The binder covers a largely nonpolar surface on the alpha-D-phosphohexomutase alpha/beta/alpha domain-containing protein of Thermus scotoductus. A helical face runs alongside an exposed strand and the loop that follows it. The binder is a 65-residue minibinder that approaches with three helices and a tail.

Target sequence: MRIRFGTEGFRGVIGKEFTFDVIRHLAGAYGLFLQERGETRVVVGHDTRFMAETFGRAFAAHLSGMGLEVFLLKGPVPTPLLSFAVRHLEAGGGVMVTASHNPPEYLGVKFKDSTGGPLAPESYKVLETLLLKKGPFKERPLCTRQNLHRA

Starting binder: SDEAERAKLYKLGEKMMGQPQSESFMMQLVDVIFKRLKELGLPVTEEGIRKATDSFVLPGKKSNQ

Co-folded model of the target and the binder:
Amino acid sequence: MRIRFGTEGFRGVIGKEFTFDVIRHLAGAYGLFLQERGETRVVVGHDTRFMAETFGRAFAAHLSGMGLEVFLLKGPVPTPLLSFAVRHLEAGGGVMVTASHNPPEYLGVKFKDSTGGPLAPESYKVLETLLLKKGPFKERPLCTRQNLHRA
Amino acid sequence: SDEAERAKLYKLGEKMMGQPQSESFMMQLVDVIFKRLKELGLPVTEEGIRKATDSFVLPGKKSNQ
Repeated sequence: MRIRFGTEGFRGVIGKEFTFDVIRHLAGAYGLFLQERGETRVVVGHDTRFMAETFGRAFAAHLSGMGLEVFLLKGPVPTPLLSFAVRHLEAGGGVMVTASHNPPEYLGVKFKDSTGGPLAPESYKVLETLLLKKGPFKERPLCTRQNLHRA
Repeated sequence: SDEAERAKLYKLGEKMMGQPQSESFMMQLVDVIFKRLKELGLPVTEEGIRKATDSFVLPGKKSNQ
């Protein structure tokens, strides 16, 4: 699978470049990245975009299946709240499913470091390397027990 | 007033982030947390902010290895 990061993560058209296979691969690479750094805790959130919650839950499910302690934010949140939650929960990083100002058919994944700030360009290069070295990541259920909770 | 409490929240949130943030970032953060504090009947304090933030996390859903 071919995945290229821009300065603020990955973006694509839902159902074209932005798929559940991409989410599986991104979660696998990011989970390994965190684990290699001794991190065990991660925050996942999404905005109000079409299918952002579904993809966010899929991302969280894959990370949880890798043994990470995943804090899935309930309901749509703005990026600053996700960054605050990373600090508040003392997580090793964060994942935000959003495409900000792109047309409505787009969705994306942005990564945060342990300070709640944007993931450094060097770290995105590490993620690209992990994506190249790992074959297909294990498929996992899209609807976990986490998806049964409501606000 | 709501203006005074939002200003207090801005300062507290800035302190709790532990590093400088843009005004745009902080304004968005204040908007979402202040709304949640009001929904939960919580005061603009560090503990109130922590409780409001915890309410955005799904209960009992950590890594279940």

Every structure and binding effect described here is a computed prediction, and none is measured. Each step alters the current lead, the best design so far, and is compared with it.

## Step 1: Positions 17, 29 and 56

In Met17→Phe + Leu29→Ile + Phe56→Met, each helix changes. Met17 touches the target's Phe84 and Arg87, Leu29 its Pro80, Leu81 and Phe84, and Phe56 its Leu81 and Lys74 backbone. The model expects binding to fall sharply. No reliable pose emerges, so the blame cannot be divided.

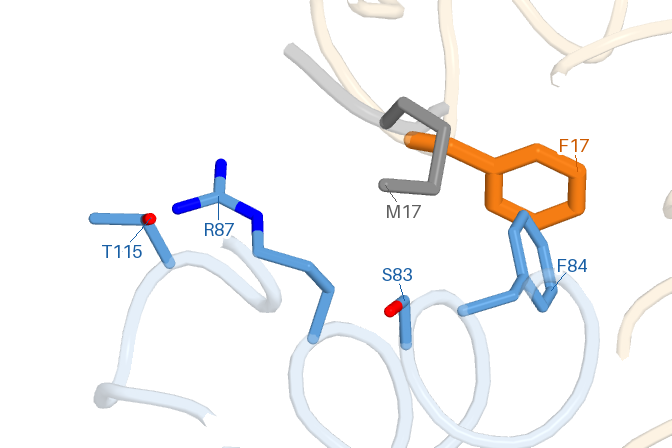
Met17→Phe, overlaid on the earlier pose near target Phe84 and Arg87, with the old side chain gray, the new one orange and target residues blue. Each close-up shows one of several predicted models, with close polar atoms joined by dashes; only those that persist from model to model count as bonds in the text.

## Step 2: Positions 29, 50 and 61

The binder is changed by Leu29→Tyr + Arg50→Leu + Lys61→Gln. Besides Leu29's nonpolar contacts, Arg50 rests on the target's His88 and Lys61 grazes its Val70. What follows is a predicted impairment of binding. Placement is again uncertain; tyrosine may be too bulky for leucine's site, but it is not tested alone.

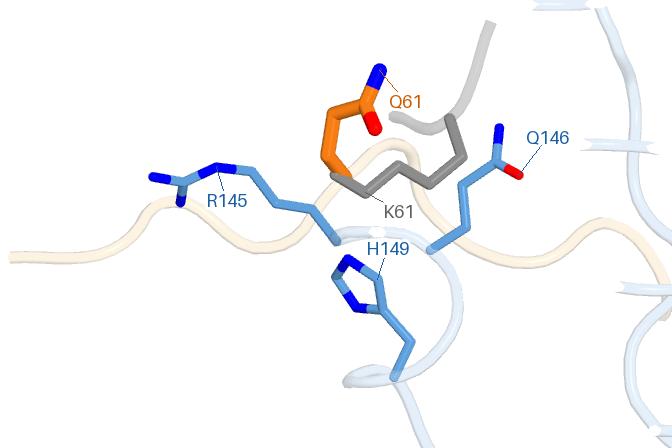
Lys61→Gln, overlaid on the earlier pose, with target Arg145, Gln146 and His149.

## Step 3: Position 32

Val32→Gln replaces a second-helix residue lying against the target's Pro78 and Leu81. I'd call it a heavy loser for predicted binding. The variant finds no dependable pose, probably because a longer, polar side chain suits this greasy patch poorly.

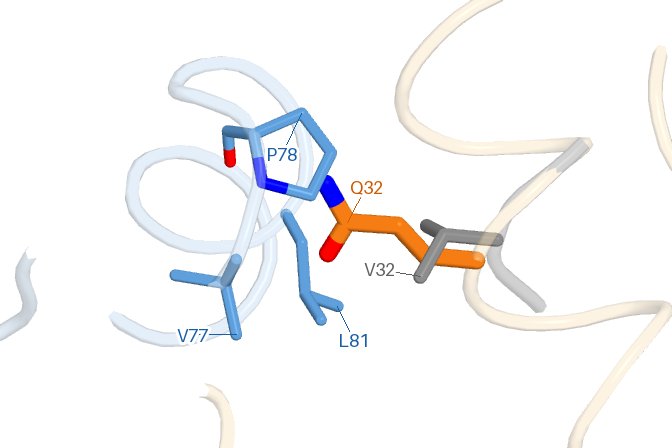
Val32→Gln, overlaid on the earlier pose, with target Val77, Pro78 and Leu81.

## Step 4: Position 60

Gly60→Asn adds a side chain in the tail, where glycine has no steady target contact. With it, the complex is predicted to form far more readily, and this design becomes the current lead. Asn60 only brushes the target's Val70 and Phe71, too little to explain the gain. It may restrain a flexible tail beside the strand.

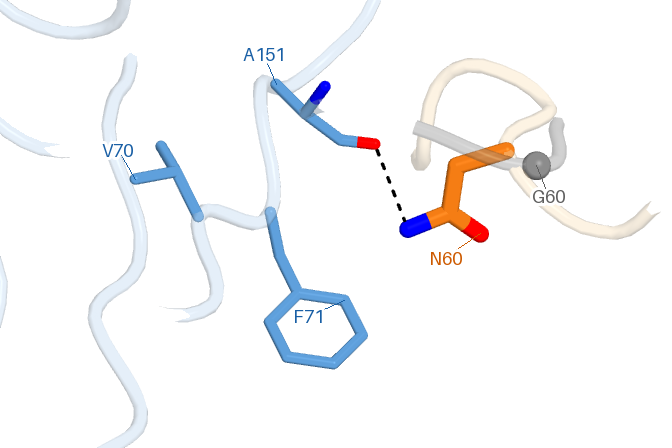
Gly60→Asn with target Val70, Phe71 and Ala151.

## Step 5: Position 13

Gly13→Leu enlarges a first-helix residue that just reaches the target's Phe84. In predicted binding, it greatly underperforms the current lead. Leu13 does pack against Phe84, but the binder's Met17 loses the target's Ser83. The added bulk probably crowds its neighbours, so a new contact need not be a net gain.

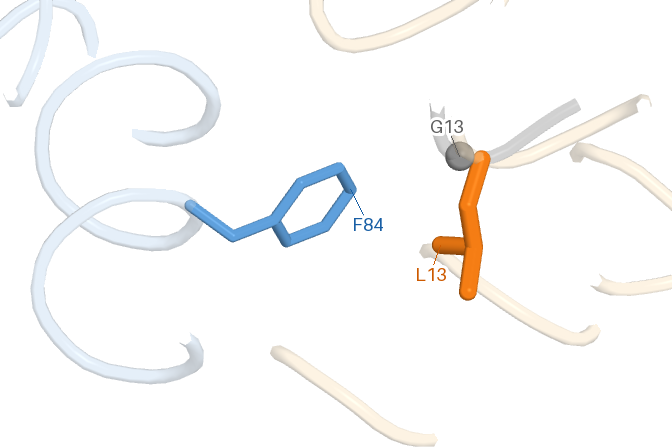
Gly13→Leu beside target Phe84.

## Step 6: Position 56

Phe56→Leu alters the end of the third helix, which touches the target's Leu81 and shares a backbone hydrogen bond with its Lys74. Judged against the current lead, it confers greatly diminished binding in the model. Leu56 keeps Leu81, but the backbone bond disappears, as does the distant bond from binder Gln19 to target Thr115. The ring may hold the main chain in position for pairing.

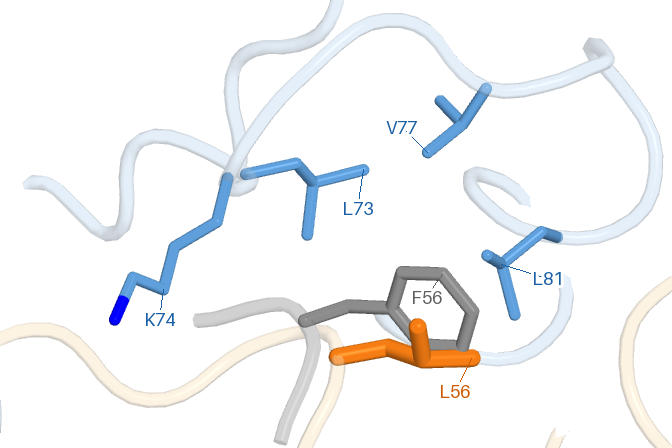
Phe56→Leu with target Leu73, Lys74, Val77 and Leu81.

## Step 7: Position 57

Val57→Ala trims a tail residue that sits on the target's Phe71. The model expects binding to drop steeply. Ala57 merely skims the target's Phe71, Leu72, Leu73 and Leu89. Binder Leu58 picks up Phe71, while Gln19 loses target Thr115. A lone methyl group seems too small to fill the space between strand and helix.

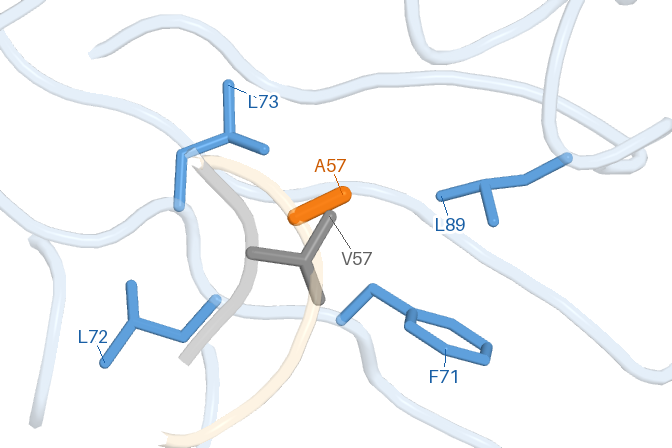
Val57→Ala with target Phe71, Leu72, Leu73 and Leu89.

## Step 8: Positions 25, 54 and 58

Next comes Phe25→Met + Asp54→Leu + Leu58→Phe. Phe25 covers the target's Pro80 and Ser83, Asp54 hydrogen-bonds to its His88, and Leu58 touches its Leu72 and Lys74, pairing with the Leu72 backbone. A severe impairment of binding is predicted.

Phe58 retains those contacts and adds target Leu73 and His149. However, Met25 keeps only Pro80, and Leu54 trades the His88 bond for target Leu89. Binder Gln19, Ile33 and Arg50 also lose contacts. Together, these losses probably outweigh the extra packing.

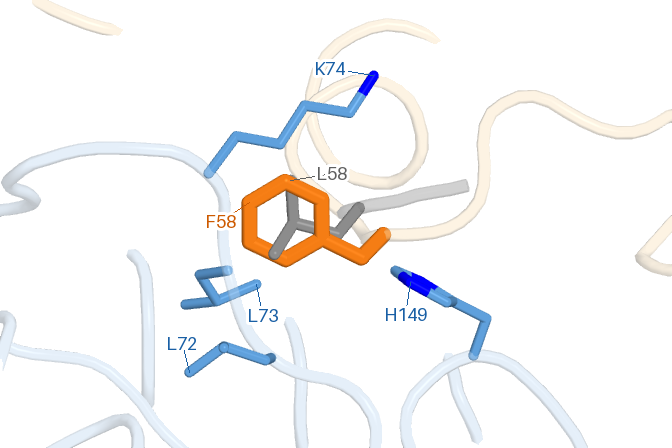
Leu58→Phe with target Leu72, Leu73, Lys74 and His149.

## Step 9: Positions 50, 59 and 62

In Arg50→Lys + Pro59→Gly + Lys62→Glu, Arg50 lies on the target's His88, while the two tail residues have no lasting partner. I'd call the set a winner for predicted binding, and all three replacements join Asn60 in the current lead. Lys50 still meets His88, and Gly59 and Glu62 remain unengaged, so contacts do not explain the gain. Tail shape or charge may matter, but no replacement can be singled out.

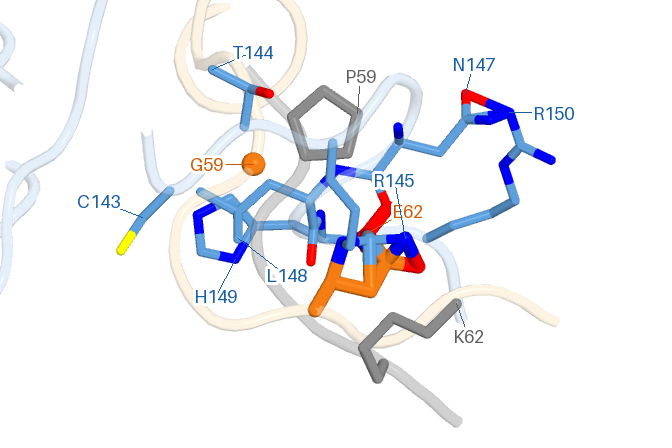
Lys62→Glu + Pro59→Gly, with the old binder overlaid on the new pose, near target Cys143 to Arg145 and Asn147 to Arg150.

## Step 10: Positions 49, 54 and 63

Ile49→Val + Asp54→Ile + Ser63→Gly alters a contact with the target's Phe84, the hydrogen bond to its His88, and a tail residue with no steady partner. The complex is expected to form less readily.

Val49 keeps Phe84, Ile54 barely reaches target Leu89, and Gly63 stays free. The pose shifts, with His88 leaving binder Lys50 and Thr53 for Met16. Isoleucine cannot supply aspartate's hydrogen bond, which may contribute.

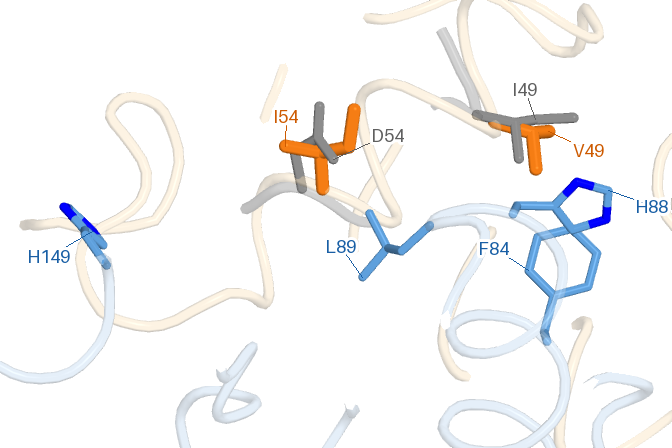
Asp54→Ile + Ile49→Val with target Phe84, His88, Leu89 and His149.

## Step 11: Positions 29, 50 and 54

Leu29→Phe + Lys50→Phe + Asp54→Glu changes the leucine spanning the target's Pro80, Leu81 and Phe84, and two partners of its His88. The set's predicted binding falls far short of the current lead's.

Phe29 touches only Phe84, Phe50 stays on His88, and Glu54 makes no steady contact. Binder Met16 gains a backbone bond to His88, but Ile33 loses Phe84 and Thr53 loses His88. Fit seems to matter, since keeping nonpolar or acidic character is not enough.

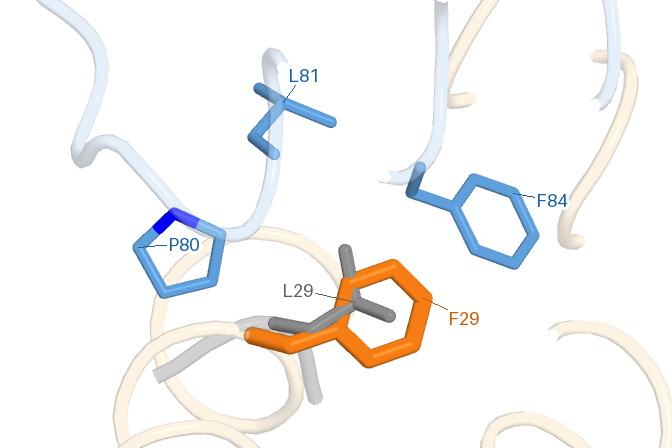
Leu29→Phe with target Pro80, Leu81 and Phe84.

## Step 12: Position 25

Phe25→Leu removes the second-helix ring that lies across the target's Pro80 and Ser83. Relative to the current lead, it confers much weaker predicted binding. Leu25 reaches only Pro80 and the pose shifts: binder Gln19 bonds to the target's Thr115 backbone, and Met17 stops packing on its Arg87. Like methionine, leucine apparently lacks the breadth to cover both residues.

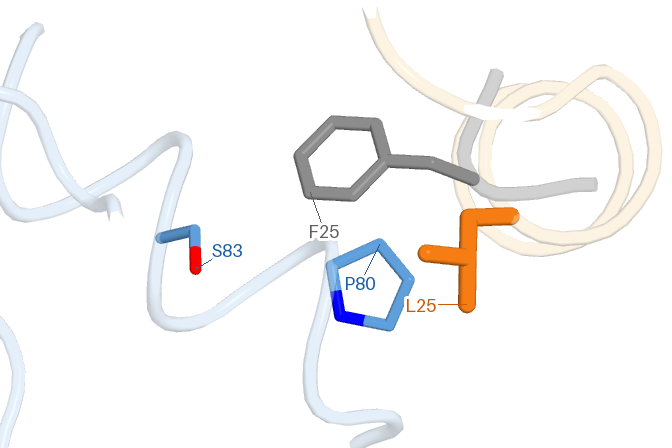
Phe25→Leu with target Pro80 and Ser83.

## Step 13: Positions 19, 53 and 57

In Gln19→Phe + Thr53→Ser + Val57→Asn, Gln19 bonds to the target's Thr115, Thr53 nestles among its Phe84, Ala85 and His88, and Val57 meets its Phe71. The model expects binding to fall a long way. It cannot settle on a pose; removing a hydrogen-bonding group and thinning two nonpolar contacts could all contribute.

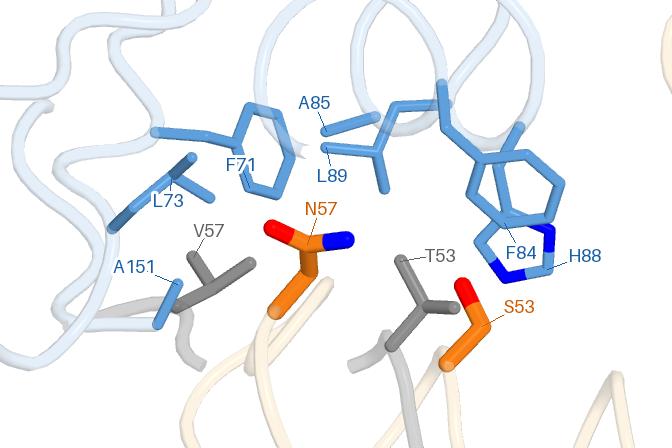
Val57→Asn + Thr53→Ser with target Phe71, Leu73, Phe84, Ala85, His88 and Leu89.

## Step 14: Position 25

The binder is changed by Phe25→Tyr, adding a hydroxyl to the ring over the target's Pro80 and Ser83. What follows in the model is impaired binding, though less so than with leucine. Tyr25 keeps both contacts and hydrogen-bonds to the Pro80 backbone. That bond may not repay the cost of stripping water from the hydroxyl.

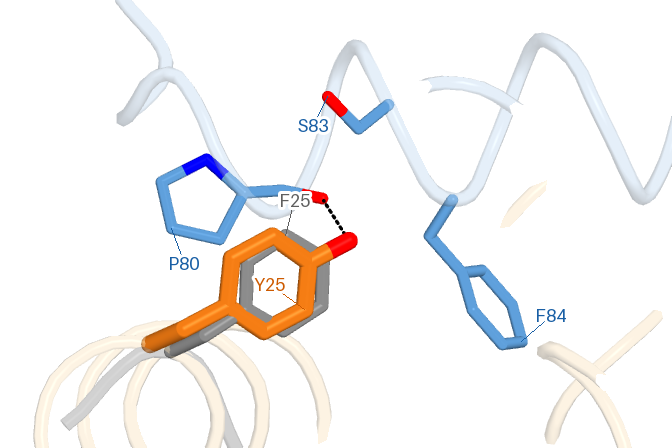
Phe25→Tyr with target Pro80, Ser83 and Phe84.

## Step 15: Positions 17, 19 and 56

Met17→Arg + Gln19→Ala + Phe56→Leu replaces the methionine against the target's Ser83, Phe84 and Arg87, the partner of its Thr115, and the ring on its Leu81. I'd call this a decided loser for predicted binding. No trustworthy pose results. Leu56 is already costly alone, and a positive charge near target Arg87 may add to the harm.

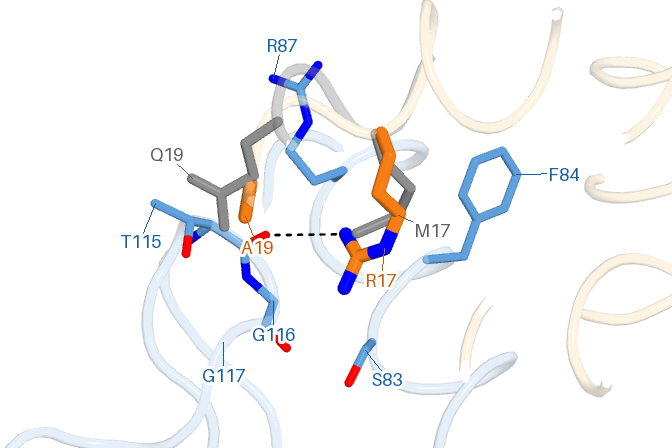
Met17→Arg + Gln19→Ala with target Ser83, Phe84, Arg87 and Thr115 to Gly117.

## Step 16: Position 61

Lys61→Arg changes a tail residue that lies against the target's Glu69, close to its like-charged Arg41. The complex is predicted to form about as readily, and the current lead stays. Arg61 just touches target His149, while binder Phe56 gains target Val77. The tail seems to accommodate either basic residue.

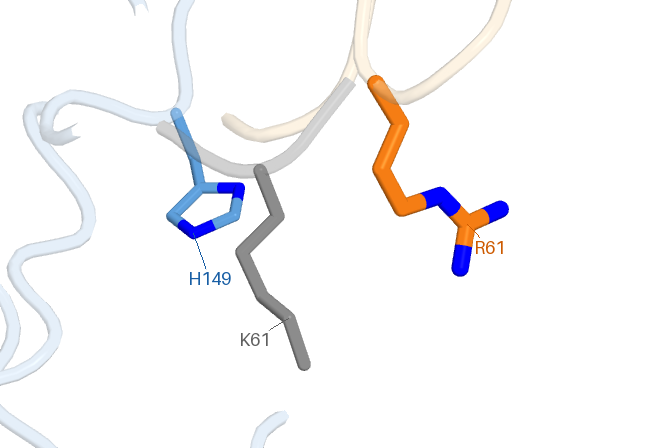
Lys61→Arg near target His149, with the old binder overlaid on the new pose.

## Step 17: Position 17

Met17→Asn shortens the residue that packs against the target's Ser83, Phe84 and Arg87 and bonds to Arg87 through its backbone. It underperforms the current lead in predicted binding. Asn17 preserves that bond and the Phe84 contact, but the other packing goes and the pose shifts. Methionine's long, flexible, uncharged side chain probably follows this surface better.

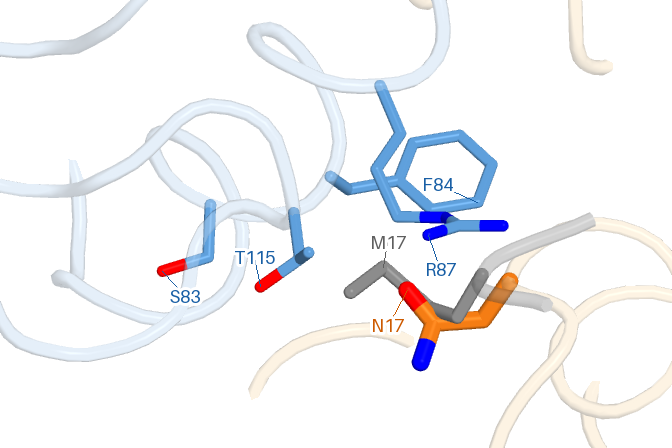
Met17→Asn with target Ser83, Phe84, Arg87 and Thr115.

## What the target wants

The best design is that of step 9, carrying Arg50→Lys + Pro59→Gly + Gly60→Asn + Lys62→Glu. Its interface is modelled with confidence, and it is predicted to bind far better than the start.

Final binder: SDEAERAKLYKLGEKMMGQPQSESFMMQLVDVIFKRLKELGLPVTEEGIKKATDSFVLGNKESNQ

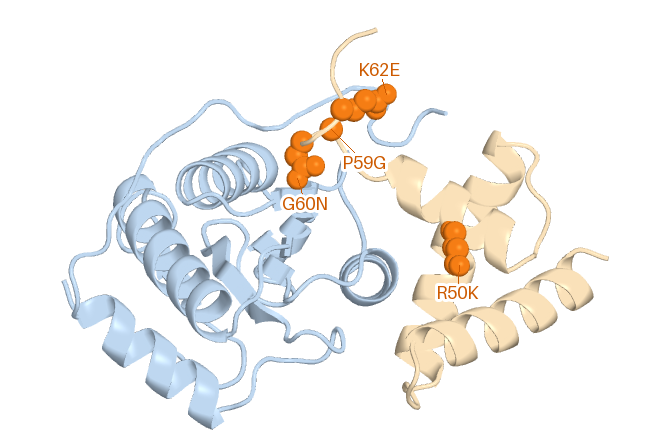
The final complex, with the target pale blue, the binder pale orange and side chains that differ from the start as orange spheres.

The predictions favor closely fitted nonpolar side chains over the target's Pro78, Pro80, Leu81 and Phe84. Single replacements support methionine at binder position 17, phenylalanine at 25 and 56, valine at 32, and tiny glycine at 13. Valine at 57 covers target Phe71, while the backbones of binder residues 56 and 58 pair with target Lys74 and Leu72.

Binder Leu29 in the nonpolar patch, Gln19 at target Thr115, and Lys50, Thr53 and Asp54 around target His88 also look worth keeping, though they change only in combinations. In the tail, the predictions favor Asn60, accept lysine or arginine at 61, and support Gly59 and Glu62 as a set with Lys50. They argue against polar groups in the nonpolar patch, shrinking its well-fitted side chains, and adding bulk merely to gain a contact.